# A nanobody on the helix and loop face of a DUF1902 protein

The target is a small DUF1902 domain-containing protein from Alphaproteobacteria. Its site combines a helix, a neighbouring loop and nearby strands.

Target sequence: MVSKPFKVHACWDDEARVWYVSESHVPGLSAEAETTEELLAKLRVIIPELVMMNSYLIDFEPGADLPIHLMAERLENLRCLS

Starting nanobody: QVQLQESGGGLVQAGGSLRLSCAASGSLSSDYIMGWYRQAPGKEREFVATISSNGRPNYADSVKGRFTISRDNAKNTVYLQMNSLKPEDTAVYYCAVLDIWEGGPLSARAYWGQGTQVTVSS

A model of the two together, with the target as the first chain:
Amino acid sequence: MVSKPFKVHACWDDEARVWYVSESHVPGLSAEAETTEELLAKLRVIIPELVMMNSYLIDFEPGADLPIHLMAERLENLRCLS
Amino acid sequence: QVQLQESGGGLVQAGGSLRLSCAASGSLSSDYIMGWYRQAPGKEREFVATISSNGRPNYADSVKGRFTISRDNAKNTVYLQMNSLKPEDTAVYYCAVLDIWEGGPLSARAYWGQGTQVTVSS
């Protein structure tokens, strides 16, 4: 049984040099990582736990897939060489 | 293997303030989320606020602007400053930790405190 994906928006913090969750449909989700792949790895373990902690707010069946949609945003200023 | 000790609950008049504290002890990783949930009589437990190990907070809409979460990593302690309290904030407030362990396979585990009563009278 497939439910709608949990949307997770991540931004790059240029000062801290990490990707961080800036907005999500998962109540209480907070995570940071140096790369988007590392962030996704953390989300794979964090999100199932938070869903269990918020089970009355999230309609799911135990054992069902928990699809997520990670959307990453990074502003970067490039320079034109001489 | 993590124990959570809440304090700071009590009775307060509407418009007043309280500060909750929760100290975590035991074998925590360097990467854990701390936070607060609450449960009013006859209602389901609801998310209030969390704060990441890097200090990034997240709040439920119902408390934004009134509650402030903070943490002291040296003491493994999270605080919830609750201002402009309303009778609807009356609940048992539970401290929670989500510990993210990276020694070997990545894993996460939730821990809960026993709860502290907050009562806001009109």
């Amino acid at each position: 049984m497939v439910s709608k994906p949990f949307k997770v928006h991540a931004c790059w913090d240029d000062e801290a040099r990490v990707w961080y969750v800036s907005e999500s449909h998962v109540p209480g989700l907070s995570a940071e990582a140096e790369t988007t792949e590392e962030l996704l790895a953390k989300l794979r373990v964090i999100i199932p736990e938070l869903v269990m902690m918020n089970s009355y707010l999230i309609d799911f069946e135990p054992g069902a897939d928990l699809p997520i949609h990670l959307m990453a945003e990074r502003l970067e200023n490039l320079r034109c060489l001489s | 293997q993590v124990q959570l000790q809440e304090s700071g609950g009590g009775l307060v008049q509407a418009g007043g303030s309280l500060r909750l504290s929760c100290a975590a002890s035991g074998s925590l990783s360097s990467d854990y989320i701390m936070g607060w949930y609450r449960q009013a009589p006859g209602k389901e437990r609801e998310f209030v606020a969390t704060i990441s190990s890097n200090g990034r907070p997240n709040y439920a809409d119902s408390v934004k602007g009134r509650f402030t979460i903070s943490r002291d990593n040296a003491k493994n302690t999270v605080y919830l400053q609750m201002n402009s309290l309303k009778p609807e904030d009356t609940a048992v407030y539970y401290c929670a930790v989500l510990d993210i362990w990276e020694g070997g396979p990545l894993s996460a585990r939730a821990y809960w405190g026993q709860g502290t009563q907050v009562t806001v009278s009109s």

Residues are numbered sequentially along each chain, without an antibody numbering scheme. All structures and shifts in binding described here came from computation, and none was checked by measurement. Each mutant was made from the running best and compared with it.

## CDR3 on the helix, CDR2 on the loop

L106P replaced a CDR3 leucine that lay against Ala41, Lys42 and Val45 of the target helix. The swap was expected to make little difference. Proline kept Ala41 and Val45 while losing Lys42, so a compact nonpolar ring seemed adequate here.

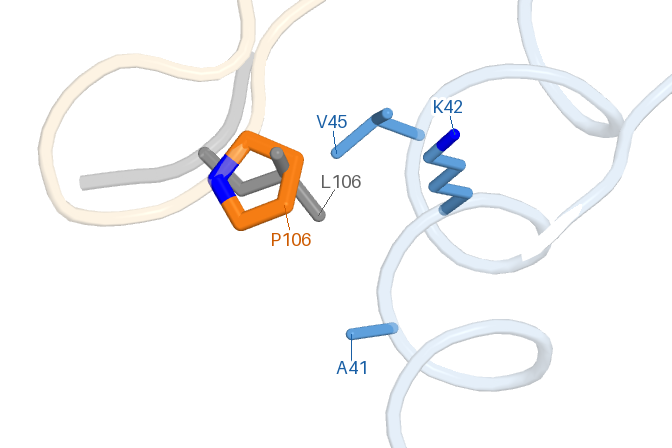
L106P beside target Ala41, Lys42 and Val45, with the old side chain gray, the new one orange and target residues blue. Only one of the repeated predictions is pictured each time, with dashes for its possible hydrogen bonds; the text goes by what most predictions agree on, which may be fewer bonds.

N58L came with A96F. The nanobody's Asn58 had hydrogen-bonded to the backbone of target Leu29, while its Ala96 only grazed target Met53. Predicted binding held steady. Phe96 settled against Met53 and Leu58 hardly reached the loop, so a gain and a loss may have cancelled.

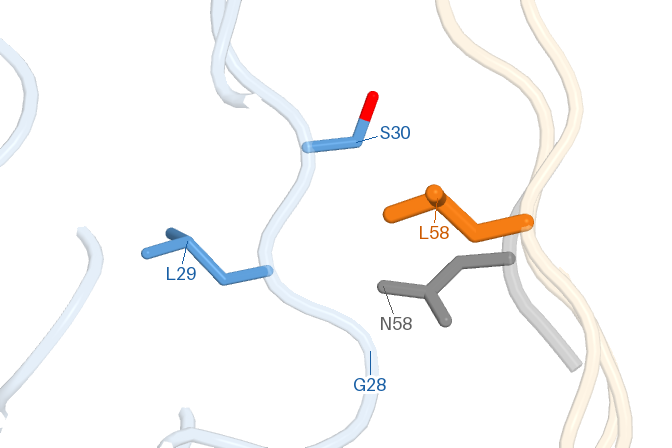
N58L beside target Gly28, Leu29 and Ser30.

I33V and T50S together shortened CDR1's Ile33, which touched target Ser30 and Ile46, and CDR2's Thr50, which rested on target Gly28 and hydrogen-bonded to its backbone. The pair was expected neither to help nor to hurt. Val33 kept only Ser30 and Ser50 lost the hydrogen bond, suggesting that the missing contacts were dispensable.

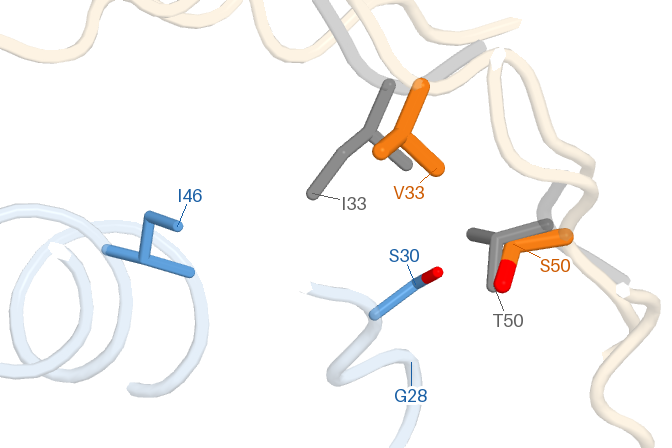
I33V and T50S with target Gly28, Ser30 and Ile46.

R56Q removed a CDR2 arginine that lay on target Tyr20, formed salt bridges with Asp13 and Glu32, and made a backbone hydrogen bond to Ser30. No real change was predicted. Glutamine merely brushed target Val21 and Ser30, though the nanobody's Asn54 gained a hydrogen bond to Glu32. Exposed salt bridges often earn little over contact with water, which may explain the tolerance.

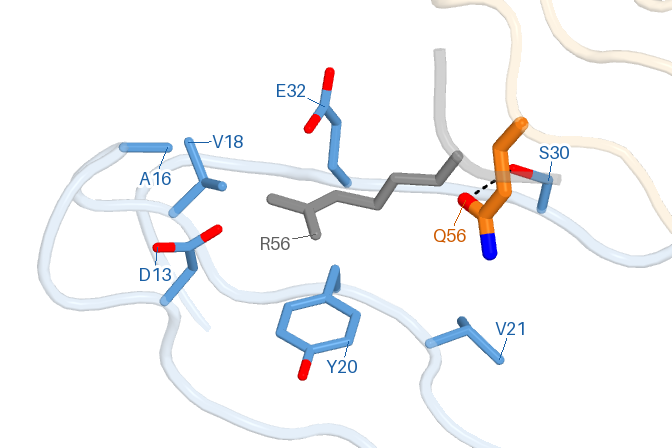
R56Q with target residues including Asp13, Tyr20, Ser30 and Glu32.

S107R changed a CDR3 serine at the fringe of target Val45. The expected effect was negligible. Arginine made equally faint contact, so its charge presumably stayed in solvent.

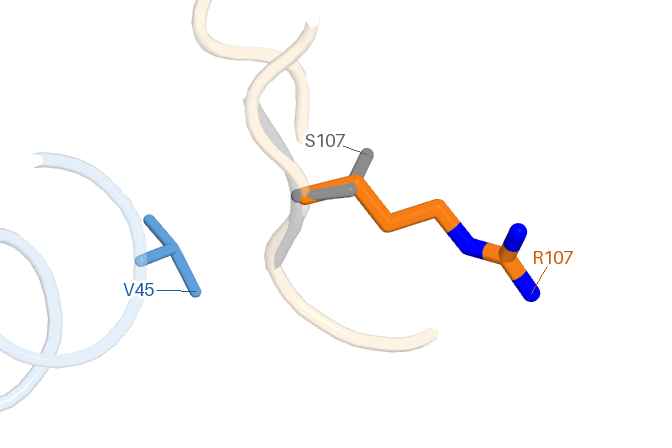
S107R beside target Val45.

## The middle of the helix and the Gly28 loop

N58T and L98E changed the asparagine bonded to the target's Leu29 backbone and a CDR3 leucine nestled among target Ile46, Glu49 and Leu50. This mutant was expected to hurt binding. Thr58 only skimmed the loop, while Glu98 lost Leu50 and remained against Ile46 and Glu49. A carboxylate between a hydrophobe and another acid was a plausible cause, though the pair alone could not establish that.

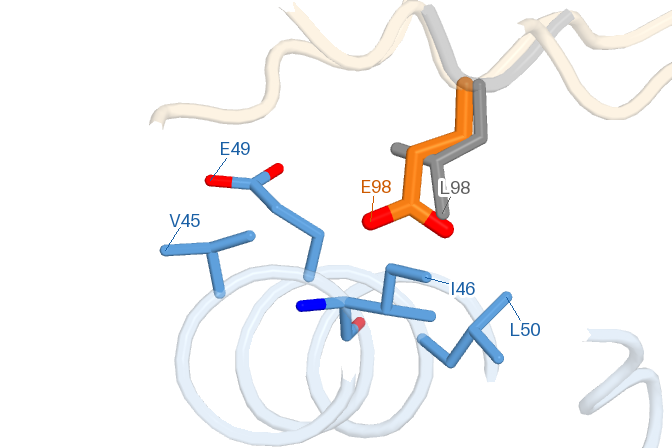
L98E with target Val45, Ile46, Glu49 and Leu50.

I33D with L98H replaced the isoleucine on target Ser30 and Ile46 and the leucine on Ile46, Glu49 and Leu50. Together they were expected to hurt badly. The mutant could not be placed reliably on the target, leaving no contacts to interpret. Stripping nonpolar cover from Ile46 on both sides may have been responsible.

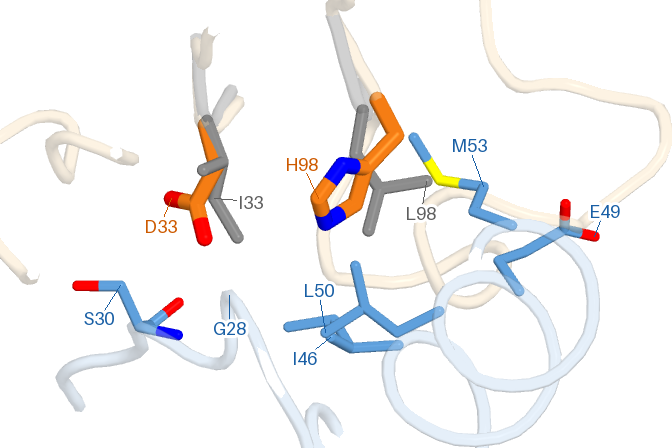
L98H and I33D laid onto the earlier design's pose, near target Ser30, Ile46, Glu49 and Leu50.

T50Y put an aromatic ring in place of the threonine hydrogen-bonded to target Gly28. The swap was expected to hurt. Tyrosine still lay on Gly28 without the bond, and nanobody Ile33 lost its contact with target Ile46. Since serine had shed the same bond harmlessly in its double mutant, bulk was the likelier problem.

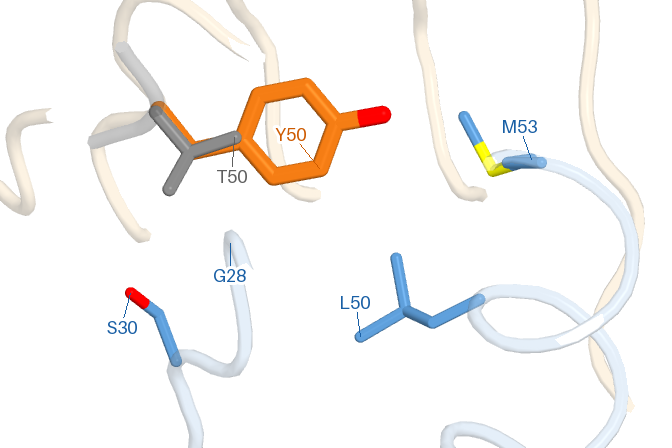
T50Y with target Gly28, Ser30, Leu50 and Met53.

N58T alone again gave up the asparagine's bond to the target's Leu29 backbone. It was expected to help, and the mutant became the running best. Threonine made only glancing contact with the loop, but nanobody Ser52 now met target Ser30, and nanobody Asn54 hydrogen-bonded to Glu32. CDR2 may have seated better, although that hydrogen bond had also appeared in mutants that gained nothing. The result pointed to L98E as the harmful half of the earlier pair.

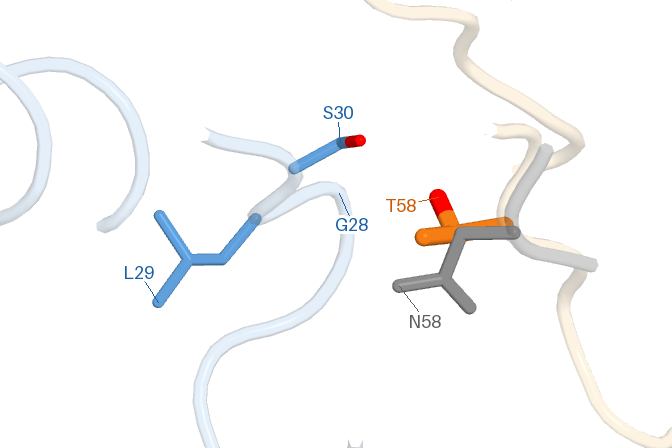
N58T beside target Gly28, Leu29 and Ser30.

On this Thr58 background, I33N and L98T replaced the isoleucine touching target Ile46 and the leucine spanning Ile46, Glu49 and Leu50. The combination was expected to hurt severely. The nanobody shifted, with Thr98 retaining only Ile46, Asn33 bonding to the target's Ser30 backbone, and nanobody Thr50 leaving Gly28. Smaller, more polar side chains apparently could not hold the original arrangement.

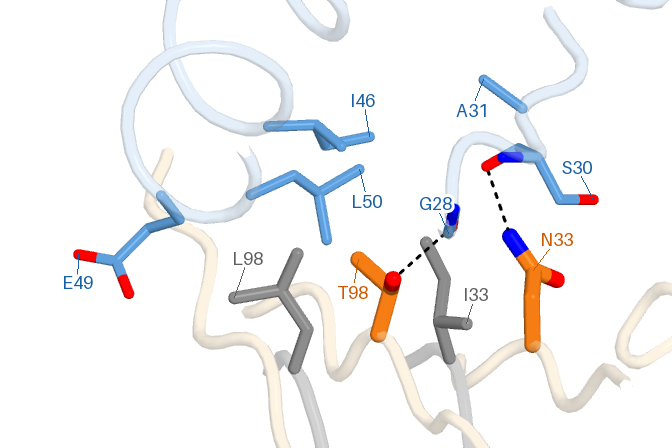
L98T and I33N with target residues including Ser30, Ile46, Glu49 and Leu50.

## Along the helix and back to the loop

L106P returned on the new background, where the leucine still covered target Ala41, Lys42 and Val45. Binding was expected to stay much the same. Proline held only Val45, while nanobody Glu102 formed a salt bridge with Lys42 but also approached the like-charged target Glu38. These may have offset each other.

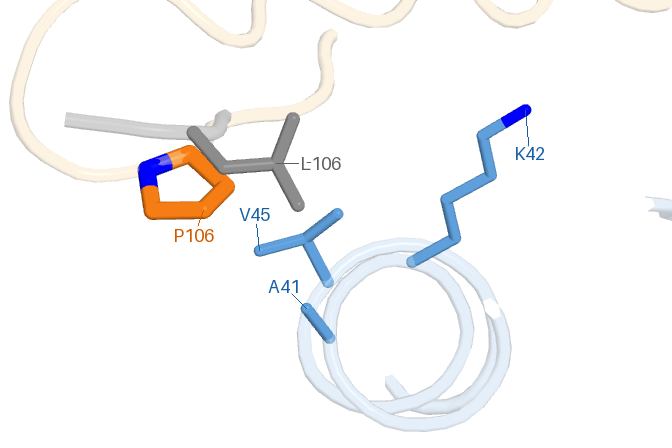
L106P beside target Ala41, Lys42 and Val45.

T58V exchanged the hydroxyl for a methyl on the threonine that skimmed target Gly28, Leu29 and Ser30. The prediction was essentially unchanged. Valine rested on Ser30, and its similar showing suggested that a small, beta-branched shape mattered more than the hydroxyl.

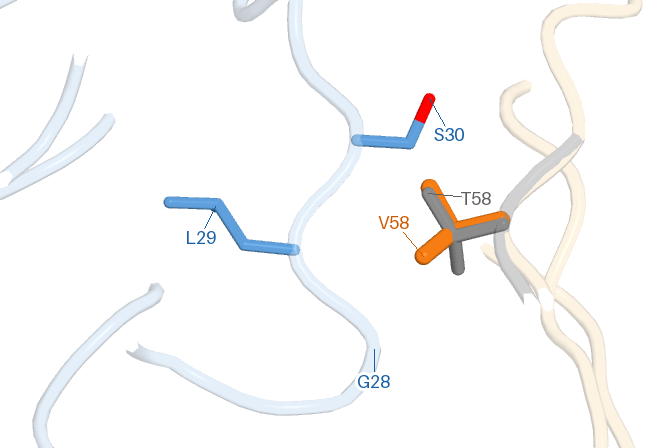
T58V beside target Gly28, Leu29 and Ser30.

T50Y was also repeated with Thr58 present, again replacing the threonine bonded to target Gly28. Here it was expected to hurt a great deal. The ring reached both Gly28 and target Leu50, but nanobody Ser52 and Arg56 lost their contacts with target Ser30. It probably wedged CDR2 away from the loop.

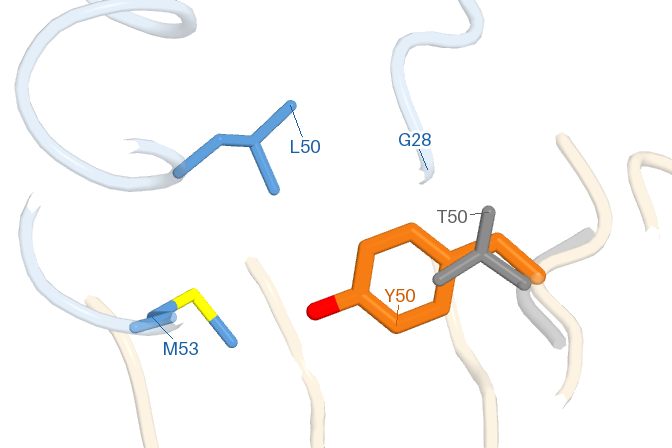
T50Y with target Gly28, Leu50 and Met53.

T58Y and L98Y enlarged both the threonine beside the target loop and the leucine among target Ile46, Glu49 and Leu50. Binding was expected to be badly hurt. The nanobody moved: Tyr58 bonded to the backbone of target Val21, Tyr98 kept only Ile46, and nanobody Thr50 came off Gly28. Either ring could have forced the shift, and fresh CDR3 contacts evidently did not compensate.

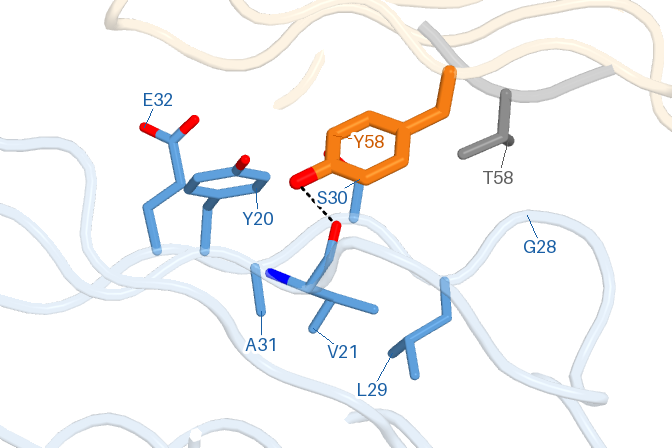
T58Y with target residues including Tyr20, Val21, Gly28 and Ser30.

## CDR1 and the outer part of CDR3

I100Y replaced a CDR3 isoleucine that leaned on target Ile46. The swap was expected to be neutral. Tyrosine spread across Lys42, Val45 and Ile46, but nanobody Leu106 lost Lys42 and Val45 in turn. The ring seemed to take over surface that was already covered.

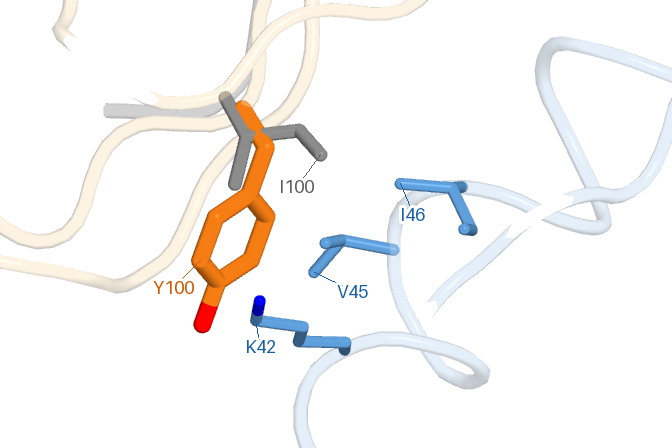
I100Y with target Lys42, Val45 and Ile46.

I33N, now by itself, removed the other isoleucine on target Ile46. Little change in binding was expected. Asparagine hydrogen-bonded to the target's Ser30 backbone, perhaps making up for the lost packing. This implicated L98T, alone or through the combination, in the large predicted loss when the two were paired.

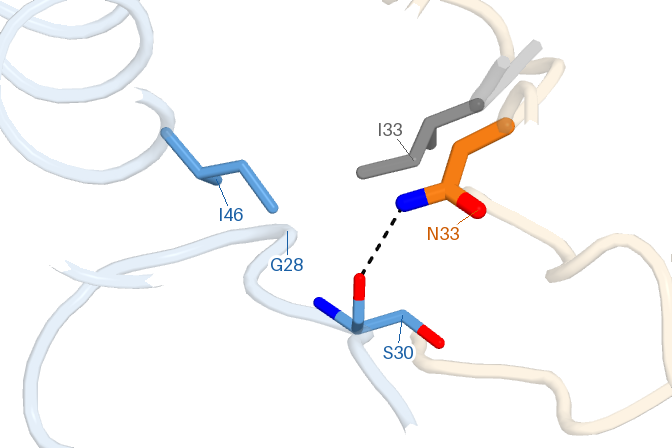
I33N with target Gly28, Ser30 and Ile46.

S107T and A108G altered a CDR3 serine that grazed target Val45 and an alanine that sat against it. The predicted binding hardly moved. Both new residues lay loosely near target Glu49, and nanobody Leu106 left the helix as Trp101 met target Lys42. This stretch of CDR3 seemed able to rearrange at little cost.

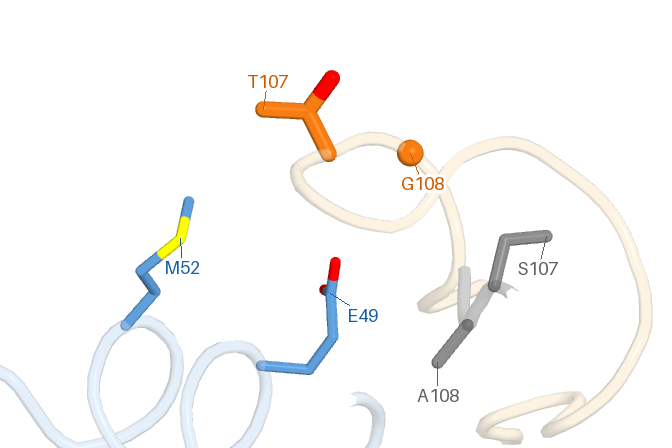
A108G and S107T near target Glu49 and Met52, with the old binder laid onto the new pose.

D31Y and T50L replaced a CDR1 aspartate salt-bridged to target Lys42 and the threonine bonded to target Gly28. The pair was expected to help and became the running best. Tyr31 lay along target Glu32, hydrogen-bonding to its side chain and backbone. Leu50 of the nanobody covered Gly28 without a hydrogen bond, and its Thr58 closed onto that glycine too. Better cover of the strand and loop was a plausible reason, but neither swap was tested alone.

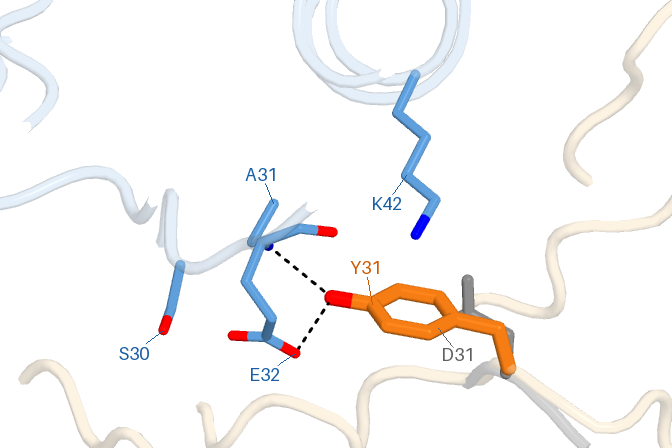
D31Y with target Ser30, Ala31, Glu32 and Lys42.

## The resulting interface

The best design overall carried D31Y, T50L and N58T. It was predicted to bind far better than the starting nanobody, with moderate confidence in the modelled interface.

Final nanobody: QVQLQESGGGLVQAGGSLRLSCAASGSLSSYYIMGWYRQAPGKEREFVALISSNGRPTYADSVKGRFTISRDNAKNTVYLQMNSLKPEDTAVYYCAVLDIWEGGPLSARAYWGQGTQVTVSS

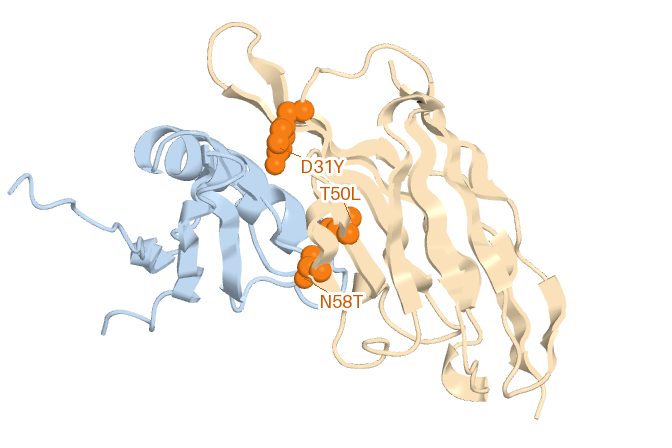
The whole final complex, with the target pale blue, the nanobody pale orange and side chains that differ from the start as orange spheres.

## What this target wants

The predictions favored a medium-sized aliphatic side chain at nanobody position 98, against target Ile46, Glu49 and Leu50. Every mutant that replaced this leucine fared worse, though each carried a second swap. Framework residues Phe47, on target Pro27 and Gly28, and Tyr37 and Trp112, on target Met53, supplied aromatic cover that was never varied.

At the target's Gly28 loop, fit appeared to count for more than individual hydrogen bonds. The predictions favored threonine or valine at nanobody position 58, and small or aliphatic residues at 50. The best combination paired leucine at 50 with tyrosine at 31, the latter facing target Glu32. Nanobody positions 33, 56, 100 and 106 to 108 tolerated some change without predicted gain.

The choices to avoid, by these predictions, were tyrosine at nanobody position 50 and acidic, polar or aromatic replacements for its Leu98.